# Substitutions in an antibody Fv against the copper chaperone CopZ

The surface that this antibody Fv covers on the bacterial copper chaperone CopZ includes parts of two helices, the edge of a strand and neighbouring loops. All structures here are modelled, and every reported effect on binding comes from computation rather than experiment.

Target sequence: MSESKVLKAILRVEGMSCSHCASAVEKALRKIEGVVGVRVDLTENKAEVEYLGRDIKDIIDSFNRGSHYRVSLFNNGKEGQSFL

Starting design: VH: QVQLQQSDAELVKPGASVKISCKASGYTDTYIYMHWVKQKPEQGLEWIGYIILYVGFTKYNEKFKGKATLTADKSSSTAYMQLNSLTSEDSAVYFCKMSYYDYWGQGTTLTVSS VL: DIVMTQSQKFMSTSLGNRVSVTCKASQNIGKDLAWFQQKPGQSPKTLIYSASERASGVPDRFTGSGSGTDFTLTINNVQSEDLAEYFCQQNLLLPYTFGGGTKLEIK

Here is the predicted structure of the unmutated complex.
């Protein structure tokens, strides 16, 4: 079996203004297939997502379709790499 | 071609445990999601959870936490589901299913009988 | 959990007819819906994914439509081999959930 690495991406979260919102965003992200870790930074309006075996764009699409919140990829240079 | 071969039907007593296997072949991807689904006669389907075959990461439907344990043997490309503390409510057909190839195993019938 | 409802438990039709099986989600799931066919004594088979995309080998008389909360599987020119139970499933959010099924009888 090939060595597997958990990938990371930083997402910008729109509409997150309180700690209750941060918890809701975290819970929603964790319901998406392939998401293995989530850390939400309320002060920066960002979510760090750890994932495996899926394209981050598919995770973003699933979140945005299934949530009141909207996320987008934050920094192109910091998104995870497949098969690292 | 992808194939999923599940283990044979099981007849067991209440309180026992069983381990159902699902051997996968004919695929080339590293990140295969193996899902497990329960079907009782004349009832709908219930999603149990998934395992990522070669890395062992699992997610469970909360209803099945403590009941089901998903594992895999990467050397044989085989996924396993162990069901514990069996009762008559666990009598069902259990399917494995690959997410990316959309193939279903043939099903394993579990009968829990006193 | 997202509840998937198939309000018609049984449907009866004749060969050559058109039937529509409906499925409703308890929340907006976009197009993250699959349809499965299960013939008596067999494992399920995927007919439709992403609400409207036919799986490989599925005849074009099977079509899927809808988005959001309301979805339809349409079977045109019903054939005798279409005797089966049909399930919808949402695959947007874990836990994935299925509709209760619709049994199609061919007269």
């Amino acid at each position: 079996m090939s060595e597997s690495k958990v990938l990371k991406a930083i997402l910008r979260v729109e509409g997150m203004s309180c700690s209750h919102c941060a918890s809701a965003v975290e819970k929603a992200l964790r319901k998406i297939e392939g998401v293995v870790g989530v850390r939400v930074d309320l002060t920066e309006n960002k979510a760090e997502v750890e994932y495996l075996g899926r394209d981050i764009k598919d995770i973003i699409d699933s979140f945005n379709r299934g949530s009141h919140y909207r996320v987008s990829l934050f920094n192109n240079g910091k998104e995870g790499q497949s098969f690292l | 071609q992808v194939q999923l071969q599940q283990s044979d039907a099981e007849l067991v007593k209440p309180g026992a445990s069983v381990k159902i296997s699902c051997k996968a072949s004919g695929y080339t991807d590293t990140y295969i999601y193996m899902h497990w689904v329960k079907q009782k006669p004349e009832q709908g389907l219930e999603w149990i959870g998934y395992i990522i075959l070669y890395v062992g990461f699992t997610k469970y439907n909360e209803k099945f936490k403590g009941k089901a344990t998903l594992t895999a043997d990467k050397s044989s490309s085989t996924a396993y589901m162990q069901l514990n503390s069996l009762t008559s409510e666990d009598s069902a057909v259990y399917f494995c299913k690959m997410s990316y190839y959309d193939y279903w195993g043939q099903g394993t019938t579990l009968t829990v009988s006193s | 959990d997202i509840v998937m409802t198939q309000s018609q438990k049984f449907m009866s039709t004749s060969l050559g007819n058109r039937v529509s099986v409906t499925c409703k989600a308890s929340q907006n799931i976009g197009k993250d819906l699959a349809w499965f066919q299960q013939k008596p004594g067999q494992s399920p088979k995927t007919l439709i994914y992403s609400a409207s995309e036919r799986a490989s080998g599925v005849p074009d008389r099977f079509t899927g439509s809808g988005s959001g909360t309301d979805f339809t599987l349409t079977i045109n020119n019903v054939q005798s081999e279409d005797l089966a139970e049909y399930f919808c499933q949402q695959n947007l959010l874990l836990p994935y959930t299925f509709g209760g099924g619709t049994k199609l009888e061919i007269k």

Residues are numbered sequentially along each chain, not by an antibody convention. In the starting model, VH covers CopZ E33, G34, V36, L52 and G53 and reaches the backbone of R30. VL meets CopZ K31, E33, S62, R65 and G66. Each candidate is compared with the baseline, the best design so far.

## VH F57L

The VH F57L variant is predicted to bind CopZ less well than the baseline. VH F57, in CDR-H2, rests against CopZ V36, and with leucine the complex cannot be modelled reliably. The smaller side chain may cover this hydrophobic strand residue less well than a flat ring. F57 is retained.

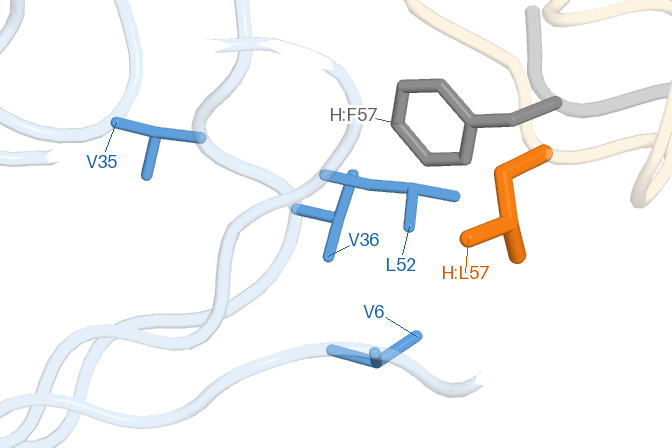
VH F57L near CopZ V6, V35, V36 and L52, with the old side chain gray, the new one orange and target residues blue. These views use one predicted model apiece and draw its polar contacts as dashes; the discussion ignores those that don't recur across predictions.

## VH L53F

For the VH L53F variant, predicted affinity stays about level. Neither side chain at this CDR-H2 position contacts CopZ consistently. VH Y31 gains a contact with CopZ S4, without apparent benefit, and the baseline is unchanged.

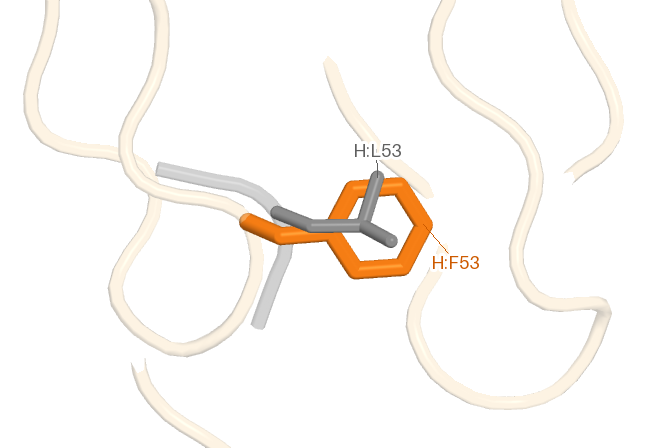
VH L53F, with no target residue close enough to be drawn.

## VH F57W

VH F57W is likely a setback for computed binding. Replacing the phenylalanine that lies against CopZ V36 again leaves the placement of the Fv uncertain. Aromatic character alone seems insufficient, and the larger indole may fit poorly. F57 stays.

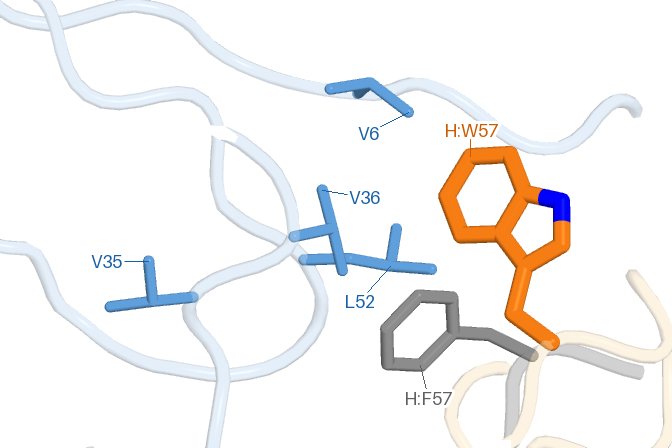
VH F57W near CopZ V6, V35, V36 and L52.

## VH Y33F

As a result of VH Y33F, a large amount of predicted affinity is gained. The CDR-H1 tyrosine lies over CopZ E33 and G34 and hydrogen-bonds to the backbone of CopZ L52. Phenylalanine gives up that bond, still covers E33 and G34, and adds contact with CopZ G53.

Glycines expose backbone that a ring can approach closely. Removing the hydroxyl may allow a closer fit and spare the cost of burying a polar group. This candidate becomes the baseline.

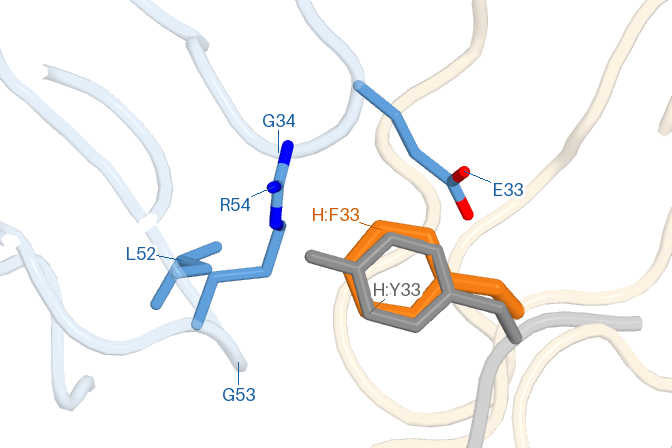
VH Y33F near CopZ E33, G34, L52, G53 and R54.

## VH V55T with VL L94G

With VH V55T and VL L94G together, the Fv is predicted to bind far more loosely. In the baseline, VH V55 in CDR-H2 touches CopZ L52, while VL L94 in CDR-L3 lies against CopZ K31 and forms a backbone-to-backbone hydrogen bond with it. The variant yields no dependable model of the complex.

Threonine makes a hydrophobic contact more polar, and glycine removes a side chain and may loosen its loop. Their effects cannot be separated, and neither is kept.

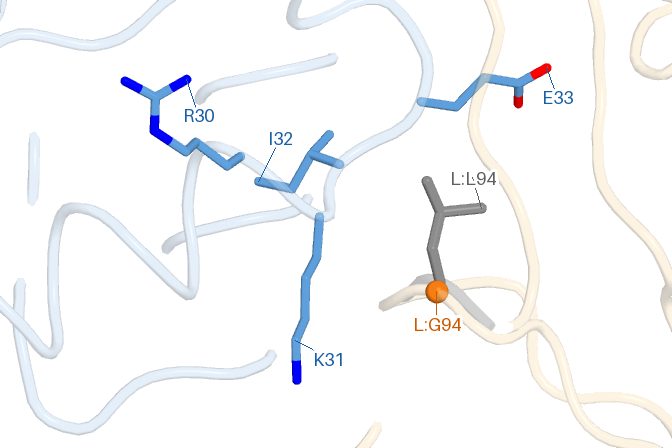
VL L94G near CopZ R30, K31, I32 and E33.

## VH T30K

The predicted consequence of VH T30K is preserved binding. Neither threonine nor lysine at this CDR-H1 position holds a contact with CopZ, so the added charge appears to have no partner. The baseline stands.

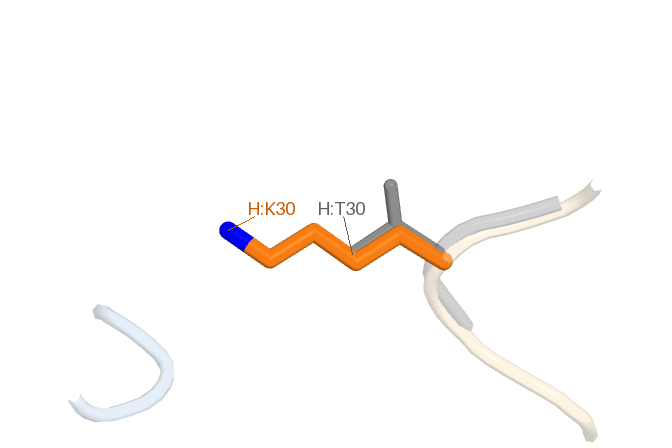
VH T30K, with no target residue near enough to be shown.

## VL D32L

The VL D32L variant underperforms the baseline in predicted binding. VL D32, in CDR-L1, forms a salt bridge with CopZ R65, whereas leucine only grazes S62 and R65 on that helix. Leaving the arginine without an acidic partner probably explains the loss. The substitution is not carried forward.

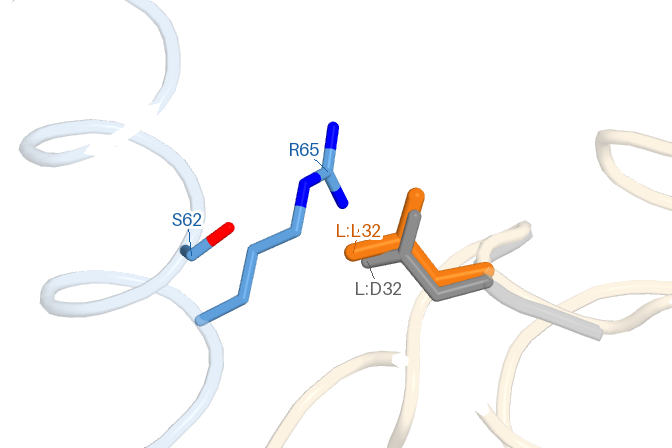
VL D32L near CopZ S62 and R65.

## VH F33K

For the VH F33K variant, predicted affinity falls sharply. The ring covering CopZ E33, G34 and G53 is gone, and no reliable binding arrangement emerges. Although lysine could in principle pair with E33, a flexible, charged chain seems a poor replacement for a flat, nonpolar face. F33 is retained.

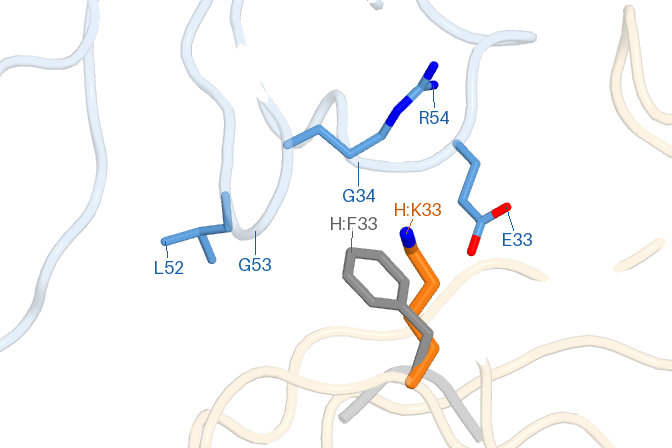
VH F33K, laid onto the earlier design's pose, near CopZ E33, G34, L52, G53 and R54.

## VH Y100S

VH Y100S is likely an improvement in modelled binding. This CDR-H3 tyrosine hydrogen-bonds to the backbone of CopZ G53 in the starting design, but it has no persistent target contact in the current baseline. Serine has none either, so the contacts do not explain the gain. The candidate becomes the baseline, carrying VH Y33F and Y100S.

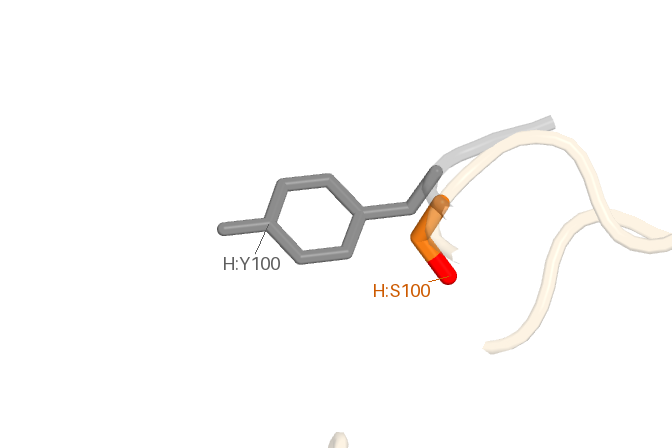
VH Y100S, with no target residue close enough to be drawn.

## VL N91Q

With VL N91Q, predicted affinity is neither gained nor lost to any clear degree. The CDR-L3 amide grows by one methylene, but neither version engages CopZ steadily. N91 stays.

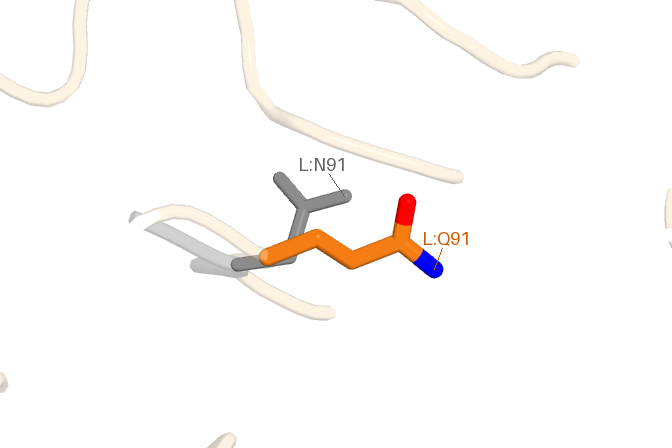
VL N91Q, with no target residue near enough to be shown.

## VH F57Y

Once VH F57Y is introduced, the Fv is predicted to bind more loosely. Tyrosine keeps the contact with CopZ V36, but elsewhere VH H35 loses its hydrogen bond to CopZ E33. The added hydroxyl may shift the fit slightly. Together with the leucine and tryptophan results, this suggests a site sensitive to both shape and polarity. F57 is retained.

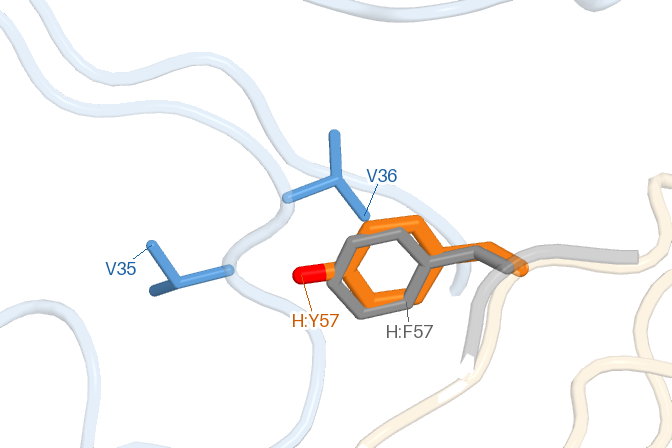
VH F57Y near CopZ V35 and V36.

## VH M34I with VL L92D

The expected consequence of VH M34I with VL L92D is essentially unchanged binding. VH position 34, in CDR-H1, makes no lasting target contact with either side chain. In CDR-L3, VL L92 lies against CopZ S62 and R65, and aspartate converts this into a hydrogen bond with S62 and a salt bridge with R65. VL N28 gains contact with R65, while VL L93 loses contact with CopZ K31.

The new polar contacts bring no net gain, perhaps because VL D32 already supplies a negative charge near R65, though an effect of M34I cannot be excluded. Neither substitution is kept.

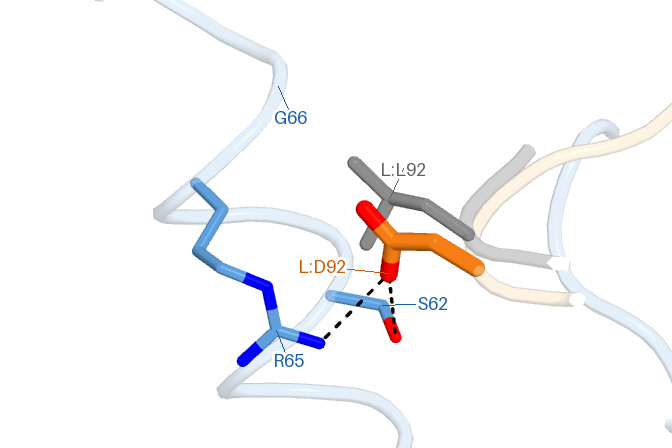
VL L92D near CopZ S62, R65 and G66.

## VH V55D

The VH V55D variant falls short of the baseline in predicted binding. Aspartate keeps the valine's contact with CopZ L52 and adds a hydrogen bond to CopZ S4, while VL L93 loses contact with CopZ K31. The new bond may not repay the cost of placing a charge against leucine. V55 stays.

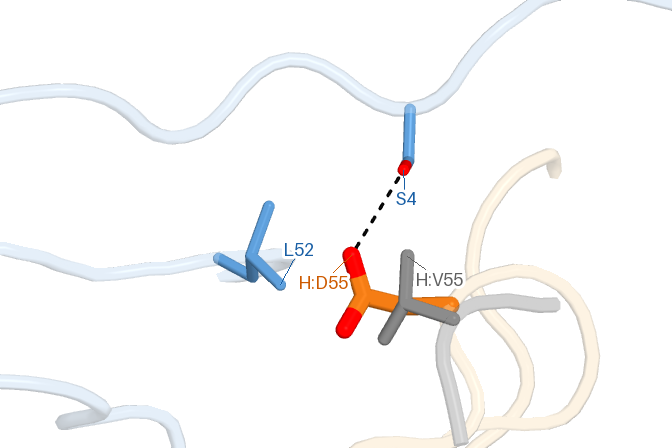
VH V55D near CopZ S4 and L52.

## VH S99N with VL L92F

For the variant with VH S99N and VL L92F, computed affinity falls. VH S99, in CDR-H3, hydrogen-bonds to CopZ E33 in this baseline, whereas asparagine only brushes it. VL F92 keeps the leucine's contacts with CopZ S62 and R65 and extends to G66. The lost hydrogen bond is a plausible cause, but the bulkier ring could also contribute. Both substitutions are dropped.

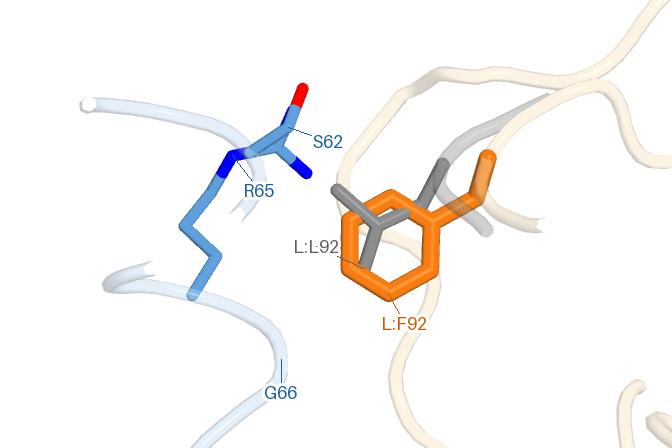
VL L92F near CopZ S62, R65 and G66.

## VL D32L with VL L92D

VL D32L with VL L92D is likely an improvement in predicted affinity. VL position 32 gives up its salt bridge and only skims CopZ S62 and R65. VL D92 replaces the leucine's nonpolar contact, forming a salt bridge with R65 and a hydrogen bond with S62. Again VL N28 gains contact with R65, and VL L93 loses contact with CopZ K31.

D32L alone weakens predicted binding on an earlier baseline, and L92D is neutral alongside VH M34I. Together they move the acid from CDR-L1 to CDR-L3. A reasonable inference is that R65 is best served by a single acidic partner, placed where it also reaches S62. Both substitutions are carried forward.

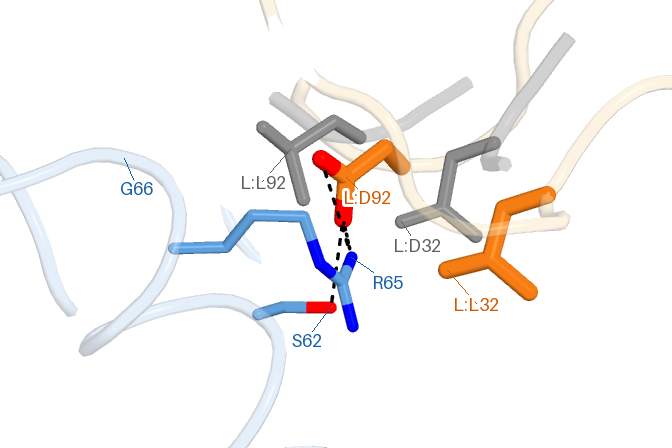
VL L92D and VL D32L near CopZ S62, R65 and G66.

## The resulting design

The best design overall carries VH Y33F, VH Y100S, VL D32L and VL L92D. It is predicted to bind far better than the starting Fv, and its interface is modelled with confidence.

Final design: VH: QVQLQQSDAELVKPGASVKISCKASGYTDTYIFMHWVKQKPEQGLEWIGYIILYVGFTKYNEKFKGKATLTADKSSSTAYMQLNSLTSEDSAVYFCKMSSYDYWGQGTTLTVSS VL: DIVMTQSQKFMSTSLGNRVSVTCKASQNIGKLLAWFQQKPGQSPKTLIYSASERASGVPDRFTGSGSGTDFTLTINNVQSEDLAEYFCQQNDLLPYTFGGGTKLEIK

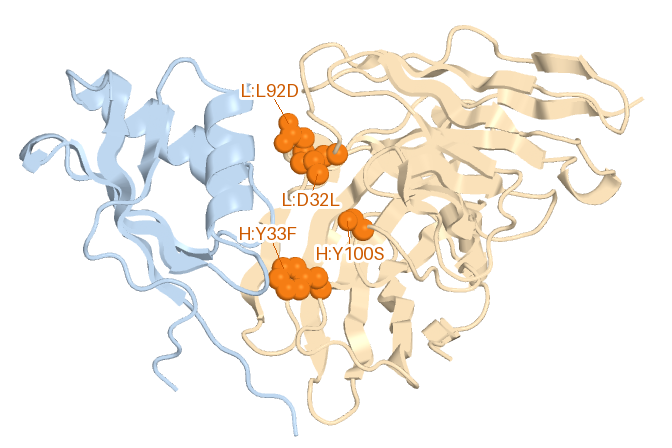
The whole final complex, with CopZ pale blue, the Fv pale orange and side chains that differ from the start as orange spheres.

## What CopZ wants from a binder

The predictions favor phenylalanine at VH 33, over CopZ E33, G34 and G53, and at VH 57, against CopZ V36. They favor nonpolar cover for CopZ L52, supplied by VH V55 together with the untested Y31 and I52. At CopZ S62 and R65, they favor aspartate at VL 92 paired with leucine at VL 32. Serine is preferred to tyrosine at VH 100, for reasons the contacts leave open.

The final model also retains hydrogen bonds from VH H35 and VL Y96 to CopZ E33, and from VH Y50, VH K59 and VL L94 to the backbone of CopZ G34, R30 and K31, respectively. None of these positions is tested in isolation.

The predictions disfavor lysine at VH 33, aspartate at VH 55, leucine, tryptophan or tyrosine at VH 57, and leaving CopZ R65 without an acid. They also disfavor VH V55T with VL L94G, and VH S99N with VL L92F. An added hydrogen bond does not by itself mean tighter predicted binding on this surface, where the fit of a nonpolar side chain can matter more.